Interviewer: The target is UPF0435 protein EBB45_07845, from Bacillaceae: MDLSKPSQENVVYIIEQMKEKLRMVNVDAMRSEHFTEEHYEDLLYLYEMVMKRDTFSPSEMQAIVTELGAFRK

The starting nanobody, numbered sequentially, is: QVQLVESGGGLVQAGGSLRLSCTASGRTSDISRLAWFRQAPGKERDRVSAILVQLGLTWYHDSVKGRFTISRDNAKNTVYLQMNSLKPEDTAVYYCAANGAGSGFGYKDFEYWGQGTQVTVSS

Computed backbone of the complex, before any changes:
Amino acid sequence: MDLSKPSQENVVYIIEQMKEKLRMVNVDAMRSEHFTEEHYEDLLYLYEMVMKRDTFSPSEMQAIVTELGAFRK
Amino acid sequence: QVQLVESGGGLVQAGGSLRLSCTASGRTSDISRLAWFRQAPGKERDRVSAILVQLGLTWYHDSVKGRFTISRDNAKNTVYLQMNSLKPEDTAVYYCAANGAGSGFGYKDFEYWGQGTQVTVSS
């Protein structure tokens, strides 16, 4: 997947990968339809930071959800 | 309001190392992110590295991965950029920047900026 190019397909991919990594299911903040290309560079930045780590504490997960909230439509 | 002061720049031979420091003062509780940017002559400011203050999560531009390390000393309100294996293309003015939660990560989204510190790498 070439994530250097903004697209709605890439937005969905990024969000779904973060959901899987954080082991989050049905969290409102992580529903991909709430995100668009408008904040693509920000989403990619957060994606890269999240994917670099293997595990997260509950407080770390909450902080990531808060960061994502700024980028919802 | 927050003030950021950089230090640690200078002239170094290729292959050498420098450690940059960025010390924050003022309303530092408003900061959720600290980042290093650099600007080479005639170029735009590029994001080099960043740290999410609460999480300790870090990000590195591909051109510096494995060579640069960002770290933080919470007690001193200071963020460091350890730069190893320096190359002439690393020559730039390095800026420390900060913003709060709810902002983006682009250079336009950062509210607080330091004055910059010159790093020059000779071959």

Designer: Every structure and binding outcome here is a computed prediction, not a measurement.

Interviewer: What does G56N do? This CDR2 glycine only grazes target R53.

Designer: It is predicted to be tolerated, with no real change, so the starting design remains the current lead. The variant has no reliable pose, leaving the asparagine's contacts unknown.

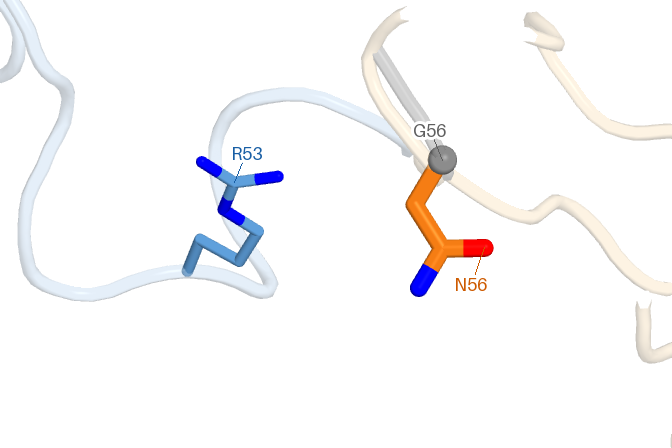
G56N near target R53, with the old side chain gray, the new one orange and the target blue. Here and below, any dashes link polar atoms that lie close in one sampled model; a bond that most other predictions lack is treated as absent in the text.

Interviewer: What about T58W with G104W? T58 makes hydrogen bonds to target K52, one involving backbone, while G104 in CDR3 brushes target D42 and F71.

Designer: The pair is predicted to weaken binding and is dropped. No dependable pose emerges. Losing the threonine hydroxyl or fitting in two bulky rings could be responsible.

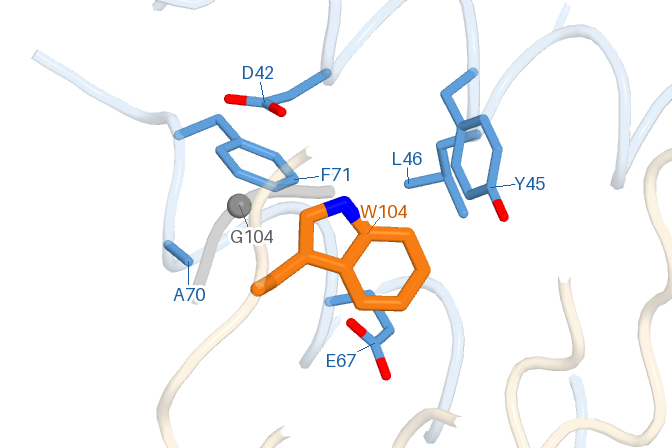
G104W overlaid on the earlier pose, near target D42, E67 and F71.

Interviewer: Next come L52K, L57T and G104L. L52 rests on target M49, L57 lies against target M49, R53 and F56, and G104 makes only glancing contact.

Designer: Together they are predicted to be damaging, and the current lead stands. The pose is uncertain, but a charge and a shorter, polar side chain probably suit the greasy surface around target M49 poorly.

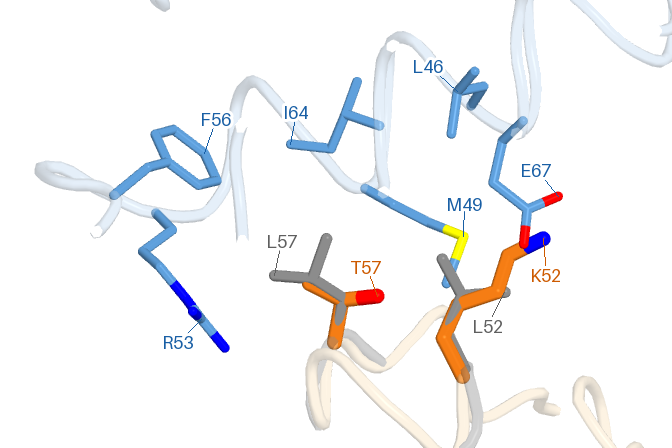
L57T and L52K overlaid on the earlier pose, near target M49, R53 and F56.

Interviewer: And L55F with F105L? L55 has a backbone hydrogen bond to target R53 and packs against target E60, A63 and I64. F105 has one to target D42 and packs against target D42, Y45, L46 and F71.

Designer: Binding is predicted to weaken, so neither is kept. Without a trustworthy pose, I can only suggest that a ring crowds position 55, or that leucine covers less of the target's aromatic patch.

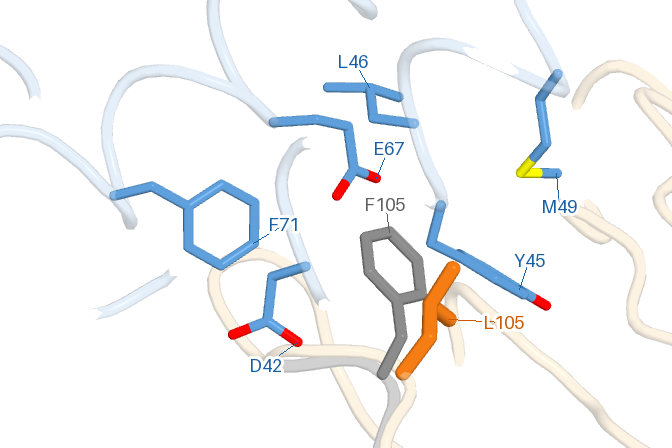
F105L overlaid on the earlier pose, near target Y45, L46 and F71.

Interviewer: How about A50Y, A101P and F105W? A50 touches target Y45, A101 has no steady contact, and F105 sits on that aromatic patch.

Designer: This design is predicted to strengthen binding and becomes the current lead. The pose shifts: W105 packs against target D42, E67 and F71, P101 meets target T66, and Y50 just reaches target D42 and Y45. Binder R47 trades its contact with target Y45 for a salt bridge to target D42. A broader ring and a stiffer CDR3 may help, though their effects cannot be separated.

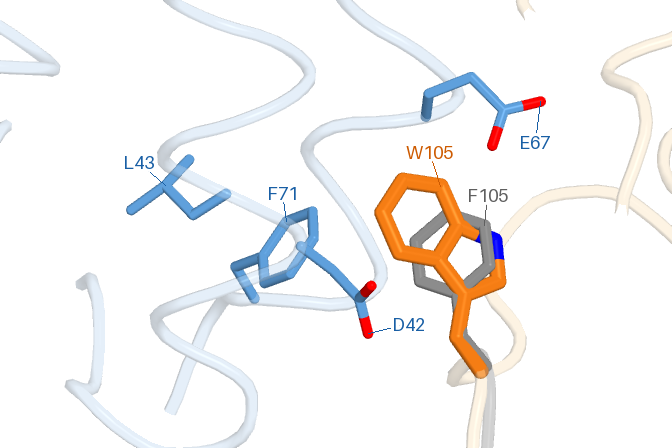
F105W near target D42, E67 and F71, with the old binder overlaid on the new pose.

Interviewer: Then L55T and S103T? L55 now contacts target M49, E60, A63 and I64 and keeps its bond to target R53. S103 skims target A70.

Designer: They are predicted to be advantageous, and both enter the current lead. T55 retains the backbone bond and packs only against target E60, while T103 skims target A70 and F71. The pose moves again, with binder S32 hydrogen bonding to target E67, and binder R47 leaving target D42 to bond with target Y45. Perhaps the smaller residue at 55 lets the binder settle differently.

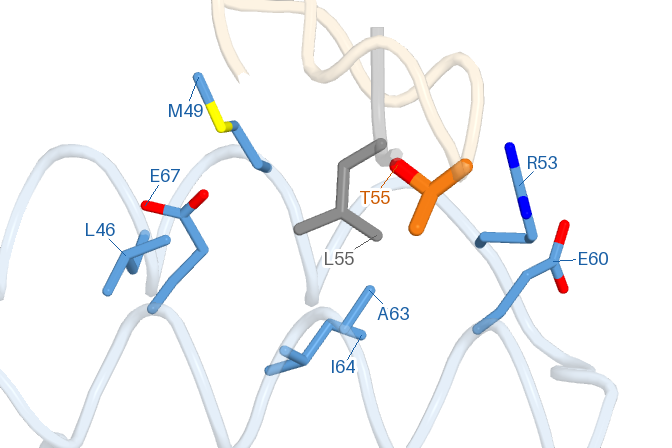
L55T near target R53, E60, A63 and I64.

Interviewer: What of R33S with Y50E? R33 in CDR1 forms a salt bridge with target E67, and Y50 now lies against target Y45 and M49.

Designer: They are predicted to be severely damaging and are discarded. No pose is dependable. The salt bridge is necessarily gone, and glutamate puts a charge where a ring covered nonpolar surface, which may be costly.

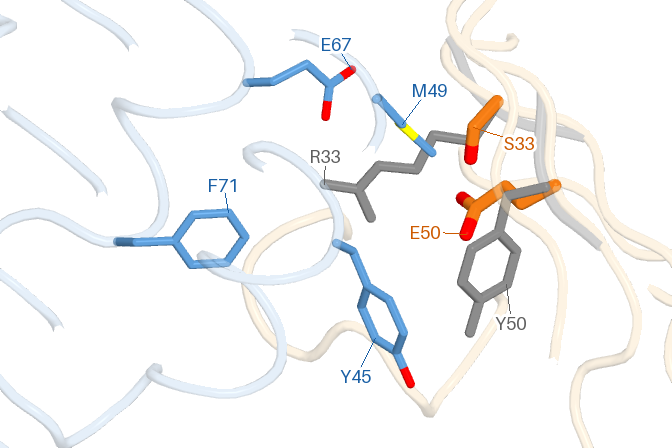
Y50E and R33S overlaid on the earlier pose, near target Y45, M49 and E67.

Interviewer: Suppose the edits are R33L, G104L and G106R. R33 has that salt bridge, and both glycines sit at the edge of target D42.

Designer: Binding is predicted to weaken greatly, so the current lead stays. With no reliable pose, the contacts cannot tell us which edit matters, or whether the combination is the trouble.

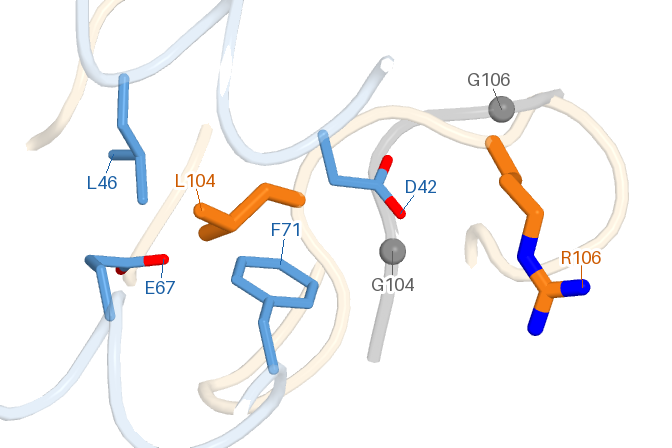
G104L and G106R overlaid on the earlier pose, near target D42, E67 and F71.

Interviewer: And L57T, T58D and W105Y? L57 now touches target M49, V50, R53, F56 and I64. T58 has a backbone bond to target K52. W105 has one to target D42 and packs against target D42, Y45, M49 and F71.

Designer: This set is predicted to be very damaging and is set aside. The pose is unresolved, but shrinking two well-packed side chains plausibly costs more than an aspartate near target K52 could repay.

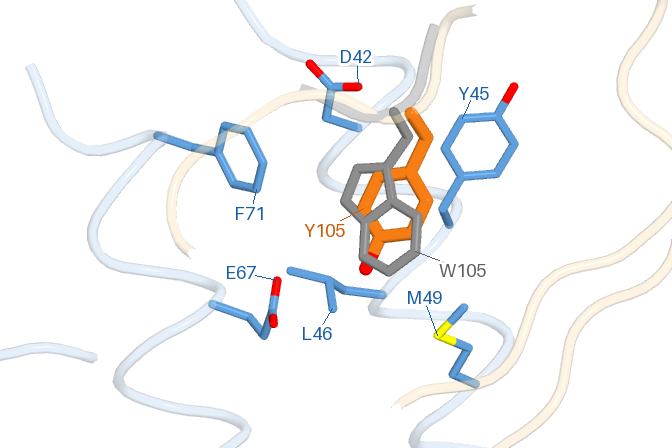
W105Y overlaid on the earlier pose, near target D42, Y45, M49 and F71.

Interviewer: What happens with Y50A and Q54N? Y50 covers target Y45 and M49, and Q54 leans on target A63.

Designer: The prediction is weaker binding, and neither carries forward. A50 hardly reaches target M49, and N54 only grazes target E60. Both side chains are shorter, so lost packing is a likely cause.

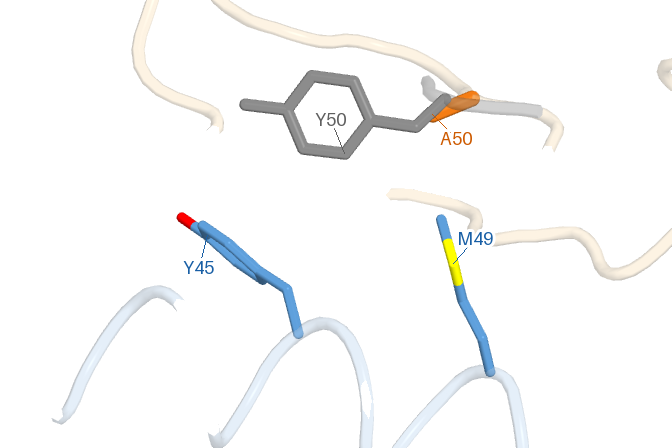
Y50A near target Y45 and M49.

Interviewer: Consider S32G, Y50N and G106R. S32 hydrogen bonds to target E67, Y50 packs as before, and G106 brushes target D42.

Designer: They are predicted to weaken binding sharply, leaving the current lead in place. There is no credible pose. Glycine lacks serine's hydroxyl and asparagine lacks tyrosine's broad face, so either loss might contribute.

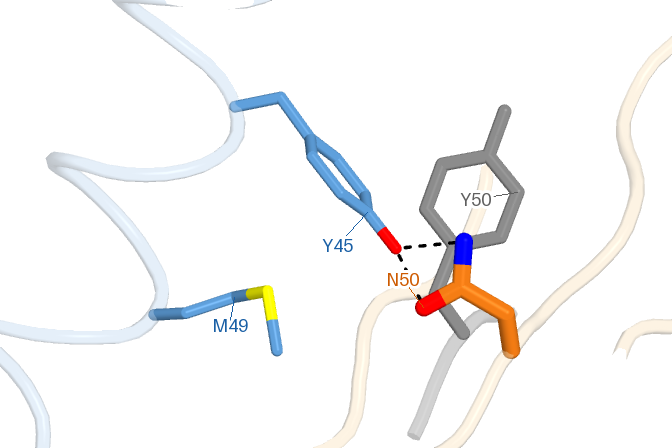
Y50N near target Y45 and M49.

Interviewer: What about D30S, G104L and E111Q? D30 and E111 have no steady target contact, and G104 grazes target D42 and F71.

Designer: This combination is predicted to be advantageous and becomes the current lead. L104 packs against target H39 and binder G102 gains a backbone hydrogen bond to target E67, though binder Y50 leaves target M49. S30 and Q111 make no steady contact, but removing two negative charges may suit this acidic target. G104L also appeared in two unfavorable designs, so its company seems to matter.

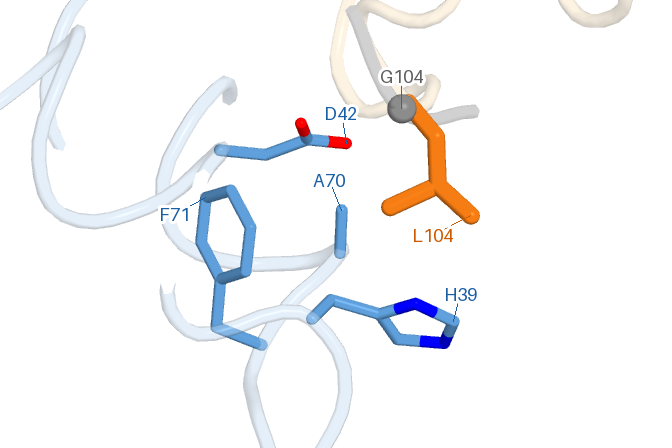
G104L near target H39, D42 and F71.

Interviewer: Now R33L, Q54N and G106R? R33 still pairs with target E67, Q54 rests on target A63, and G106 skims target D42.

Designer: Binding is predicted to strengthen, and all three join the current lead. L33 has no steady contact, N54 grazes target E60, and R106 only skims target D42. Elsewhere, binder L104 gains target F71, and binder W105 packs against and hydrogen bonds to target E67, perhaps compensating for the salt bridge. Some packing is lost, including binder P101 on target T66.

R33L, G104L and G106R were predicted to be very damaging together earlier. This design differs from that one only by D30S, Q54N and E111Q, and the contacts do not fully explain the reversal.

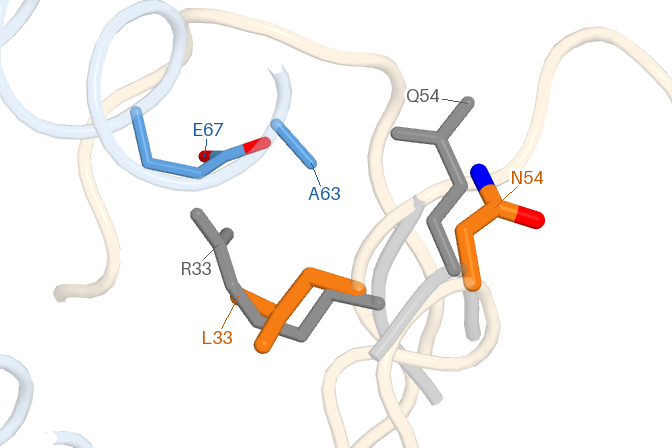
Q54N and R33L near target A63 and E67.

Interviewer: How do G56A and G102A fare? G56 brushes target R53, and G102 has the backbone bond to target E67.

Designer: They are predicted to be highly damaging and are not kept. No firm pose emerges. Glycine permits tight approaches and unusual backbone angles. Since G56N was tolerated, I suspect position 102, although that comparison comes from a different background.

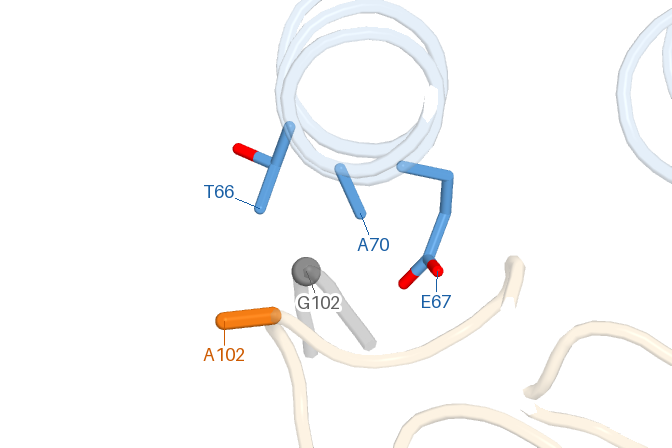
G102A overlaid on the earlier pose, near target T66, E67 and A70.

Interviewer: And Y50I, L57E and T58E? Y50 contacts target Y45 and M49, L57 contacts target M49, R53, F56 and I64, and T58 has its backbone bond to target K52.

Designer: A large loss of binding is predicted, so the current lead holds. The pose is uncertain. Glutamates might seem to complement target K52 and R53, but position 57 faces a mostly hydrophobic pocket, where burying a charge is probably expensive.

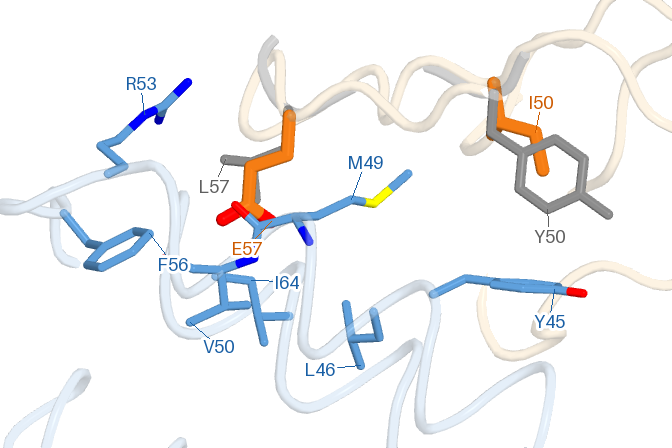
L57E and Y50I overlaid on the earlier pose, near target Y45, M49, F56 and I64.

Interviewer: What about L52K with T55S? L52 packs against target M49 and E67. T55 touches target E60 and has the backbone bond to target R53.

Designer: The pair is predicted to weaken binding substantially and is dropped. Again no pose is reliable. Lysine may lose more nonpolar packing than it gains from target E67, and serine gives up a methyl group.

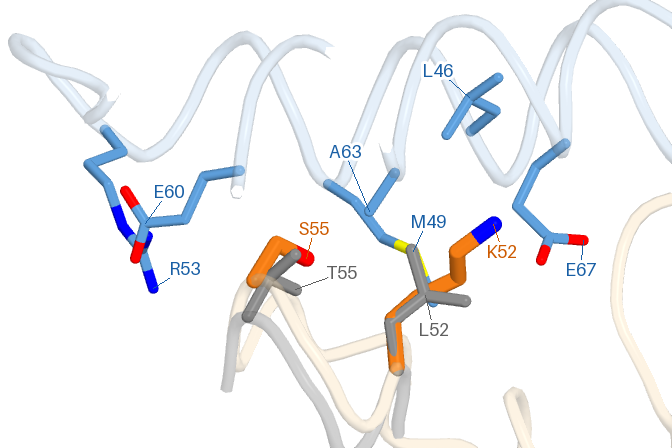
L52K and T55S overlaid on the earlier pose, near target M49, E60 and E67.

Interviewer: And G100S? This CDR3 glycine has no steady target contact.

Designer: It is predicted to be advantageous and joins the current lead. S100 makes no steady contact either, and binder R47 loses a salt bridge with target E41. The contacts do not explain the gain, though serine might restrain the loop.

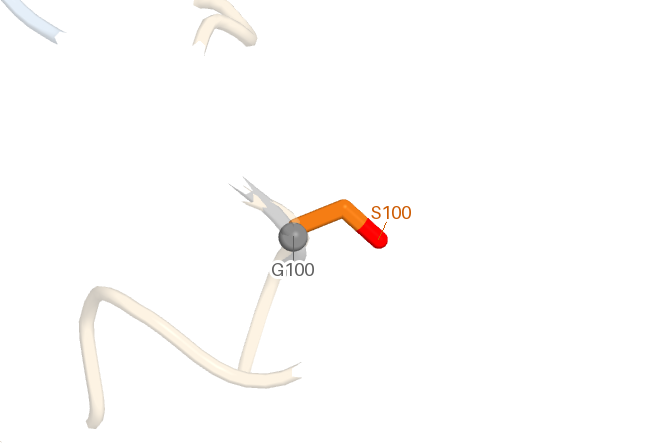
G100S, with no target residue close enough to be drawn.

Interviewer: Which design is best overall?

Designer: That one, predicted to bind far better than the start, with a confidently modelled interface: QVQLVESGGGLVQAGGSLRLSCTASGRTSSISLLAWFRQAPGKERDRVSYILVNTGLTWYHDSVKGRFTISRDNAKNTVYLQMNSLKPEDTAVYYCAANSPGTLWRYKDFQYWGQGTQVTVSS

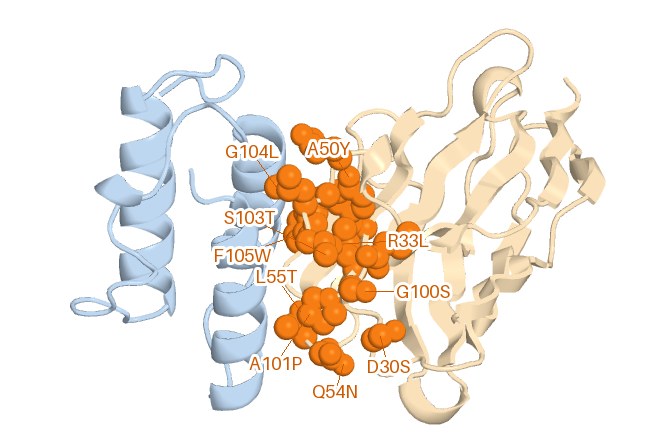
The final complex, with the target pale blue, the binder pale orange and side chains that differ from the start as orange spheres.

Interviewer: What does this target want from a binder?

Designer: The predictions favor nonpolar cover for its helical face, especially target Y45, M49 and F71. CDR2 supplies leucines at 52 and 57 and aromatics at 50 and 59. CDR3 supplies tryptophan at 105 and leucine at 104, which reaches target H39.

Hydrogen bonds surround that core. Binder S32, G102 and W105 engage target E67, without needing the original salt bridge. Binder T55 bonds to target R53, T58 to target K52, W59 to target E48, R47 to target Y45, and W105 to target D42. R47 and W59 were never edited, so their importance is inferred from contacts alone.

The predictions disfavor designs with charged or smaller polar residues at 50, 52 or 57, smaller side chains at 105, or replacements for T58 or G102. Those edits all came in groups, so each warning is tentative, and an edit disfavored in one background can belong to a favored design in another.